Residue replacements in a nanobody against a falcon phospholipase A2

The target is phospholipase A2 from Falconidae: MDKGFSSLSYFNKSLSPAYGSLWELHKMITKTTGKNALLHYSSYGCYCGLGGRGQPKDATDRCCQLHDTCYNSLQSYRCNAKMQGYHYGWRSGSPSCREGSWCAQLSCECDRSLALCLRRSIGSYSKRYCFYPKLWCR

The starting nanobody, numbered sequentially along its chain: EVQLQESGGGLVQAGGSLRLSCAASGSITSDHVAGWYRQAPGKQREVVAVILPRGSIHYVDSVKGRFTISRDNAKNTVYLQMNSLKPEDTAVYYCNVMNIARRPEPEWGKGTLVTVSS

Backbone model:
């Protein structure tokens, strides 16, 4: 937990883990890549954002495809990663998943893998795929 | 892609022990999630024990203190030591592994039957 939190912020954060999956993912991606996740990754290519089909457009889009597959695999084991809150910190500049239920830890690992994949792929990120029309995904 | 072979199942009396092994044809690394799952007749498959990439281990409550999951990455093998077996533990036991970072689709074995008689 960051030392910059006030005591009120600290109590609010500890009371909202069920909210956490999508919000935690947004924060993790933004800090890991340096790009605001809602602006740059919420509707990128064919797989970044809601669901997907077709061929991924580039390396960034493939990261999102892998993440979709990760969530689907957890759902097959009765772990709903989209709704699962988790806690994480930072170690050596990368997200580090903390203790929790096994579903929380696995959900965090899916999100961590996405954030790191997006960072590795940032050199080929293309604005032409931002806000990409999903109807063009074959 | 990894193929998995479970072994060690069989018939055992209540209170007995079995050790299940799951040999993988390829590398199991610290990035893999490894687990044991079971499916009793007429029931859904349930998690029994899971090792996470950072080494954290989780058990379903009904087996805590009786079962121990472990893995030997040098031998590409996952184990489940089952002690103090109960008739309720009767099920087909499945091993799986998943490289959550690179190939997050789990690889499943064919399962091994464990029958615990009273």
């Amino acid at each position: 937990m960051d030392k910059g939190f006030s005591s009120l912020s600290y109590f609010n954060k500890s009371l909202s883990p069920a909210y956490g999956s999508l919000w935690e993912l947004h924060k993790m991606i933004t800090k890991t890549t340096g790009k605001n996740a809602l602006l740059h990754y919420s509707s990128y290519g064919c797989y970044c954002g809601l669901g997907g089909r077709g061929q991924p457009k580039d390396a960034t889009d493939r990261c999102c495809q892998l993440h979709d597959t990760c969530y689907n695999s957890l759902q097959s084991y009765r772990c709903n990663a989209k709704m699962q809150g988790y806690h994480y910190g930072w170690r050596s500049g990368s997200p580090s998943c903390r203790e929790g239920s096994w579903c929380a830890q696995l959900s965090c690992e899916c999100d961590r893998s996405l954030a790191l994949c997006l960072r590795r792929s940032i050199g080929s990120y293309s604005k032409r795929y931002c806000f990409y029309p999903k109807l063009w995904c074959r | 892609e990894v193929q998995l072979q479970e072994s060690g199942g069989g018939l055992v009396q209540a209170g007995g022990s079995l050790r299940l092994s799951c040999a993988a044809s390829g590398s199991i690394t610290s990035d893999h999630v490894a687990g044991w799952y079971r499916q009793a007749p007429g029931k859904q498959r349930e998690v029994v024990a899971v090792i996470l990439p950072r080494g954290s281990i989780h058990y379903v409550d009904s087996v805590k203190g009786r079962f121990t999951i472990s893995r030997d990455n040098a031998k590409n093998t996952v184990y489940l030591q089952m002690n103090s077996l109960k008739p309720e533990d009767t099920a087909v036991y499945y091993c799986n592994v998943m490289n959550i970072a690179r190939r997050p689709e789990p690889e499943w074995g064919k399962g091994t039957l464990v029958t615990v008689s009273s």

Every structure and binding outcome here comes from computation, and none has been measured.

Round 1 makes two replacements in the binder's CDR2, R54Y and S56H. R54 only grazes target C97 and E109, while S56 hydrogen bonds to target Q105. The pair leaves a much weaker predicted binder, so the starting design remains the current lead. The variant has no reliable pose. Losing either the positive charge near E109 or the serine's hydrogen bond could be responsible.

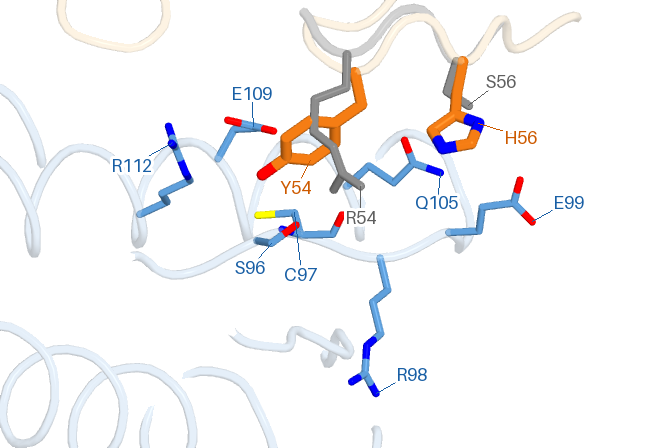
R54Y and S56H overlaid on the earlier pose near target C97, Q105 and E109, with old side chains gray, new ones orange and target residues blue. Only one of the repeated predictions is pictured each time, with dashes for its possible hydrogen bonds; some don't hold up in repeat predictions, and the text doesn't count them.

Round 2 tries I100D in CDR3, where the isoleucine rests against target C70, E109 and C110. Our model estimates that this sharply diminishes binding, and it finds no convincing pose. Aspartate probably suffers twice, giving up hydrophobic contact with the cysteines and bringing a negative charge next to E109.

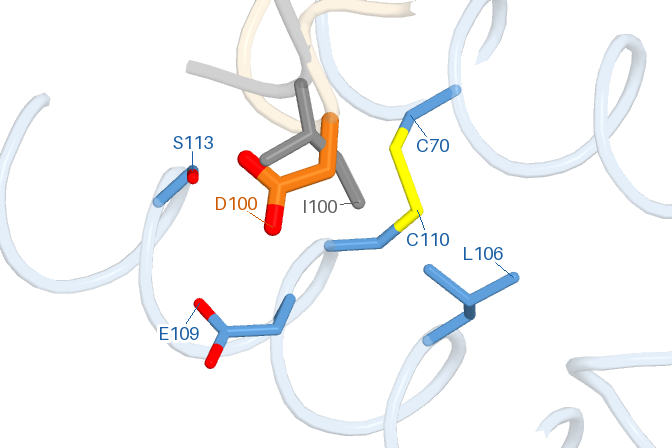
I100D overlaid on the earlier pose, with target C70, E109 and C110.

Round 3 examines R54S together with M98L in CDR3. R54 brushes target C97 and E109, and M98 brushes target S73 and L74. Predicted binding is greatly reduced, and the binder's placement becomes uncertain. Such light contacts do not explain the drop, and this round cannot apportion the blame.

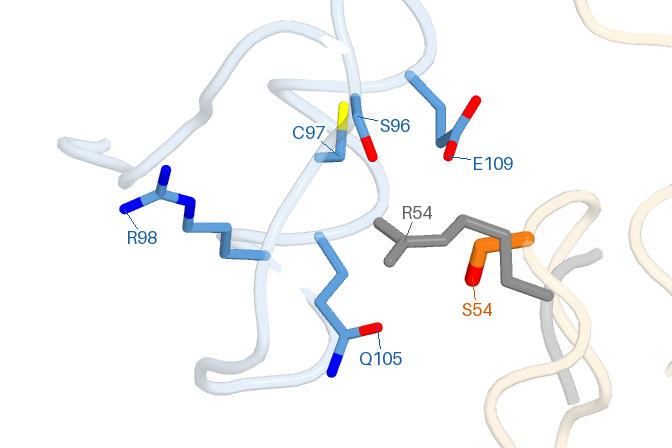
R54S with target C97, Q105 and E109.

Round 4 takes CDR3 residue R102, which has only a glancing contact with target L66. If R102L is engineered into the binder, the target is expected to find it an essentially unchanged partner. Leucine skims L66 just as lightly, suggesting that this side chain contributes little. The replacement is not kept.

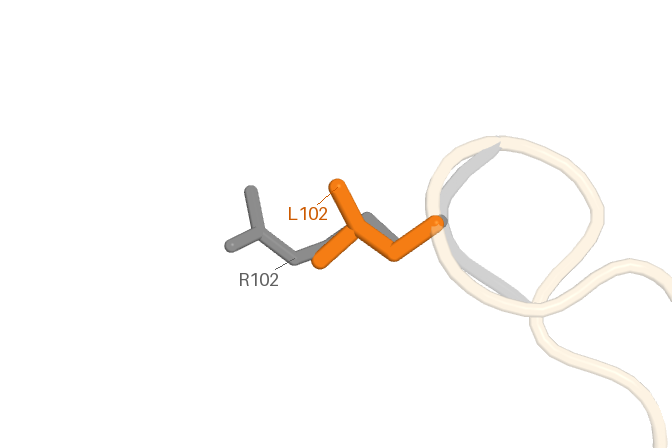
R102L, with no target residue near enough to draw.

Round 5 is P104L, also in CDR3. The proline nestles against target L66, T69 and C70, and its backbone hydrogen bonds to target S73. After the replacement, the binder shows a large predicted loss in affinity, with no dependable pose. Leucine is hydrophobic too, so the likely issue is shape: proline is compact and restricts the backbone, which may hold the loop against the target helix.

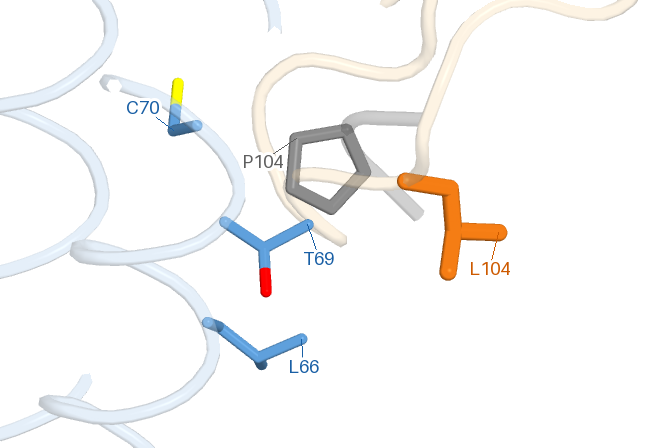
P104L overlaid on the earlier pose, with target L66, T69 and C70.

Round 6 puts two tryptophans into CDR2, R54W and H58W. R54 lies at the fringe of target C97 and E109, while H58 leans on target W102 and hydrogen bonds to target Q105. This leaves a far weaker binder in the prediction. No trustworthy pose emerges, so neither ring can be judged separately, though a loss again accompanies removal of R54.

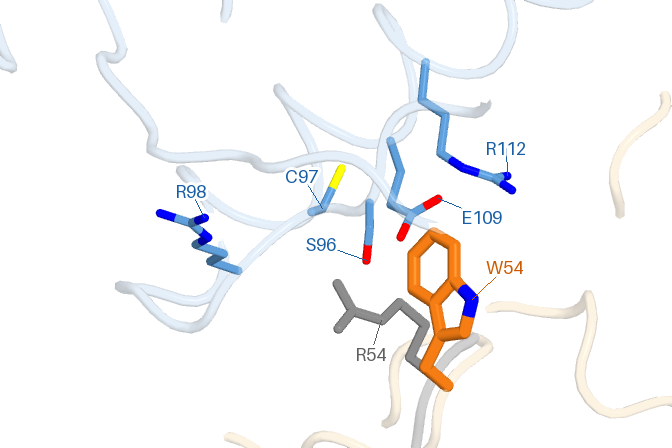
R54W overlaid on the earlier pose, with target C97, E109 and R112.

Round 7 tests P104Y, replacing the proline that contacts target L66, T69, C70 and S73. The model estimates that binding falls steeply, and it cannot place the variant with confidence. As with leucine, a larger side chain on a freer backbone seems a poor substitute for proline.

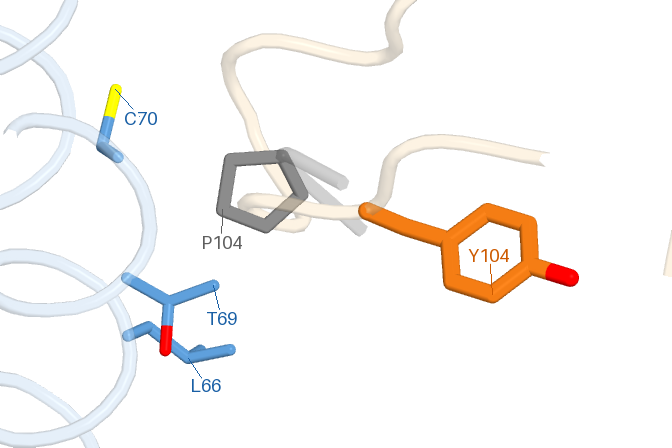
P104Y overlaid on the earlier pose, with target L66, T69 and C70.

Round 8 looks at R54P alone, again starting from an arginine in faint contact with target C97 and E109. Computed binding is severely diminished, and no clear pose is found. Proline removes the charge and may also distort CDR2.

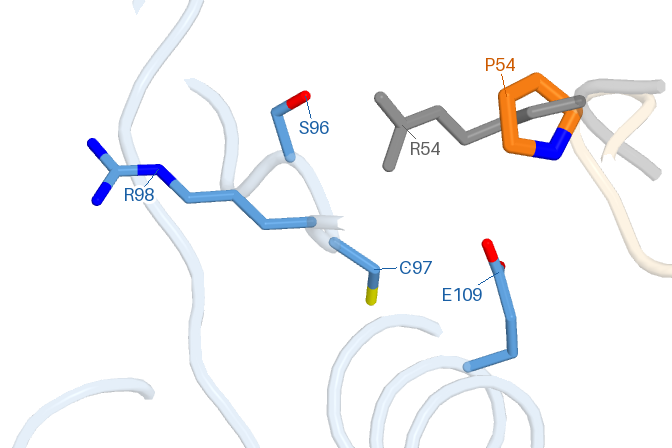
R54P overlaid on the earlier pose, with target C97 and E109.

Round 9 isolates R54S at that same edge by target C97 and E109. With it built in, the target is predicted to find the binder a looser partner. The serine only grazes target Q105. Arginine evidently matters more than its light contacts suggest, perhaps through attraction to E109. The loss is milder than in round 3, implying that M98L added to the damage there.

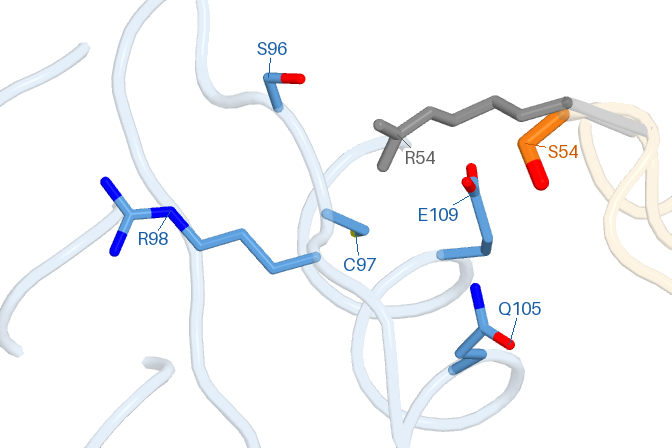
R54S with target C97, Q105 and E109 around it.

Round 10 combines L52I in CDR2 with I100T. L52 sits against target Q105 and L106, and I100 against target C70, E109 and C110. Afterward, the binder shows a predicted loss in affinity relative to the current lead. Both new residues keep those partners, and T100 adds a hydrogen bond to target S113. Elsewhere, however, binder P104 leaves target L66, binder E105 leaves target T69, and binder P106 leaves target Y77. The new bond apparently does not make up for looser CDR3 packing, though either replacement could be the cause.

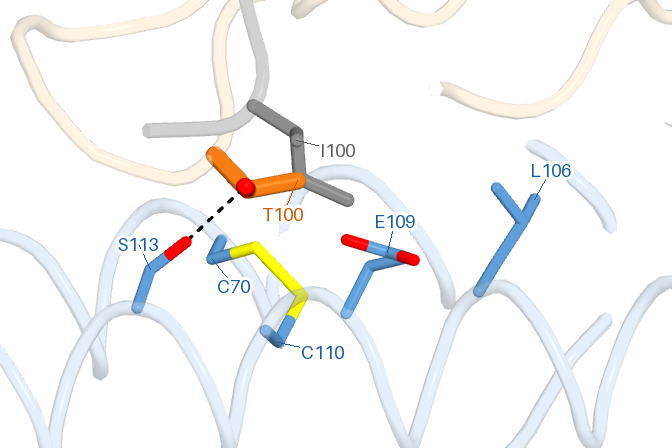
I100T with target C70, E109, C110 and S113.

Round 11 pairs V50T with H58W, both in CDR2. V50 has no consistent contact with the target, while H58 touches target W102 and hydrogen bonds to target Q105. Together they leave a stronger predicted binder, which becomes the current lead. T50 and W58 both lie against W102, and the histidine's hydrogen bond is gone. Fuller coverage of that aromatic ring plausibly explains the gain, but the credit cannot be divided. H58W is tolerated in this company, which points toward R54W as the problem in round 6.

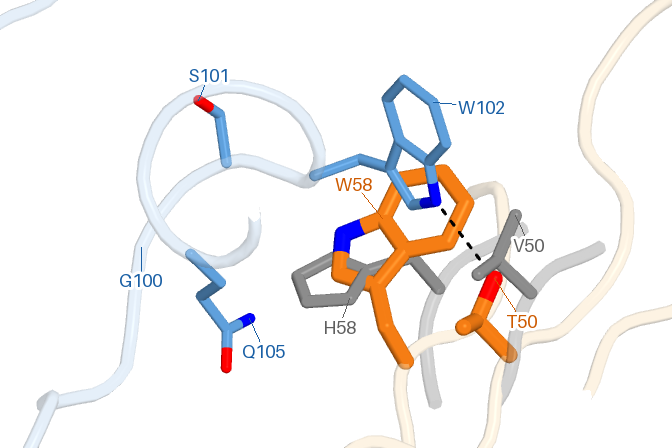
H58W and V50T with target S101, W102 and Q105.

Round 12 adds A34M in CDR1, where the alanine makes no lasting contact with the target. Our model estimates a large boost in binding, and the current lead now carries V50T, H58W and A34M. Methionine makes no lasting target contact either, so direct contacts do not explain the result. It may fill space within the nanobody and steady the binding loops.

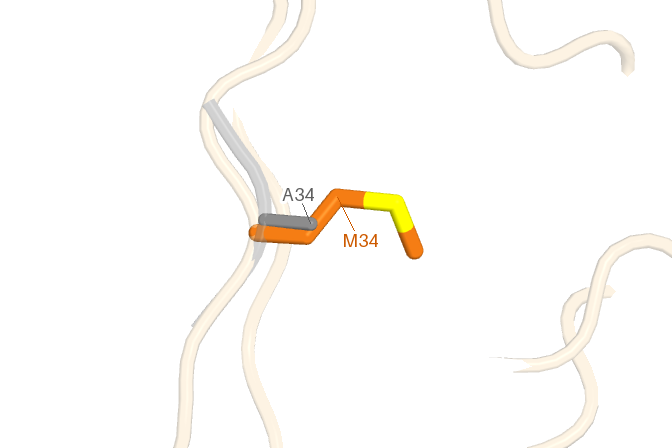
A34M, with no target residue within drawing range.

Round 13 examines R54S with E105L in CDR3. In the current lead, R54 forms a salt bridge with target E109 and lies against target R112 despite their like charges, while E105 touches target T69. Predicted binding is diminished, so the pair is dropped. S54 merely brushes E109, L105 keeps the T69 contact, and binder T50 trades a hydrogen bond to target W102 for simple packing. The lost salt bridge is the likeliest cause, given round 9, although E105L is not tested alone.

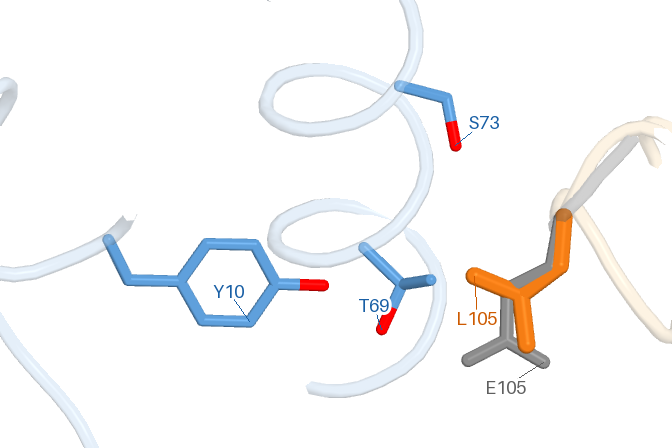
E105L with target Y10, T69 and S73, the old binder overlaid on the new pose.

Round 14 brings together L52F and P104I. L52 contacts target Q105 and L106, and P104 contacts target L66, T69 and C70, with its backbone bonded to target S73. With both engineered in, the target is expected to find the binder a much looser partner. F52 reaches target W102 as well, and binder S56 regains its hydrogen bond to Q105. I104 keeps the backbone bond and packs against T69, C70 and S73, but loses L66, while binder E105 slips off T69. The earlier proline replacements make P104I the main suspect, without clearing L52F.

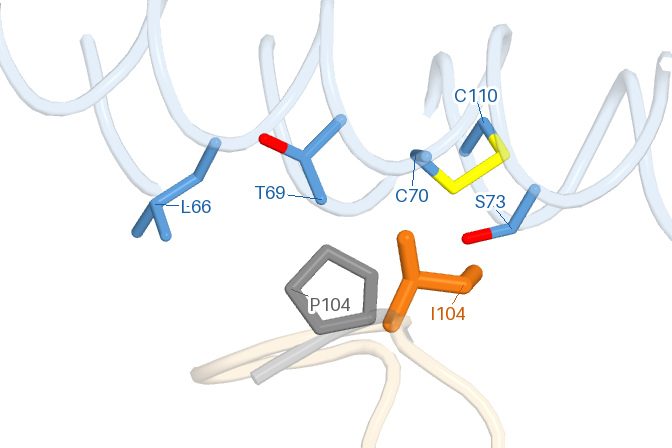
P104I with target L66, T69, C70 and S73.

Round 15 changes two CDR3 neighbors with I100L and A101V. I100 lies against target C70, E109 and C110, and A101 skims target L66 and S113. After these replacements, predicted affinity is far below that of the current lead. L100 retains only E109, and V101 grazes target L66 and R120. Losing both cysteine contacts suggests that isoleucine's branching fits this spot better than leucine's, though the bulkier valine could also shift the loop.

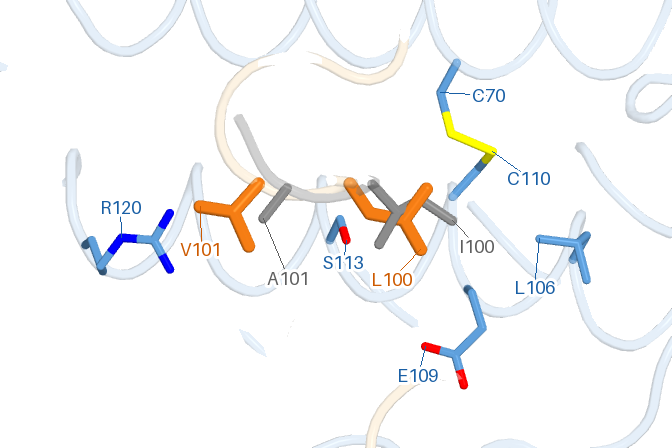
I100L and A101V with target C70, E109, C110, S113 and R120.

The best design overall is the one from round 12, carrying A34M, V50T and H58W. It has a confidently modelled interface and is predicted to bind far better than the start: EVQLQESGGGLVQAGGSLRLSCAASGSITSDHVMGWYRQAPGKQREVVATILPRGSIWYVDSVKGRFTISRDNAKNTVYLQMNSLKPEDTAVYYCNVMNIARRPEPEWGKGTLVTVSS

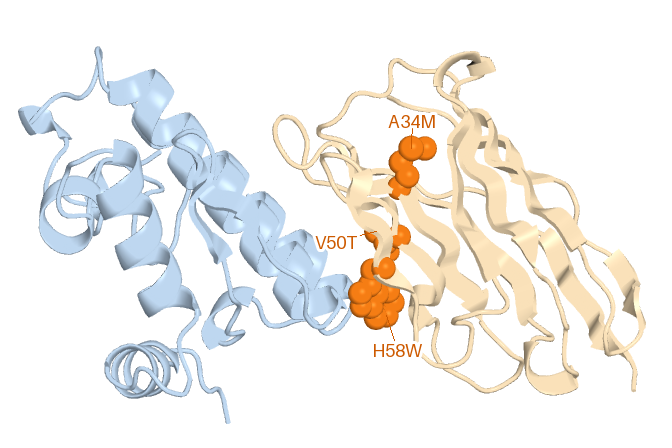
The final complex, with the target pale blue, the binder pale orange and side chains that differ from the start shown as orange spheres.

Against this largely helical site, the predictions favor a hydrophobic, branched isoleucine at binder position 100 against target C70 and C110, and a compact proline at 104 against target L66, T69 and C70. They favor arginine at 54, near target E109, and the combination of hydrogen-bonding T50 and aromatic W58 around target W102. Methionine at 34 appears to help indirectly.

Binder L52 and V33 cover target L106, binder Y37, N96 and W108 meet target Y77, binder V47 touches target W102, and binder Q44 hydrogen bonds to target R78, though none of these is tested individually. The predictions argue against removing R54, putting a negative charge at 100, or swapping P104 for a bulkier residue. They also warn against judging a replacement by its contacts alone, since variants that add a hydrogen bond can still fare worse.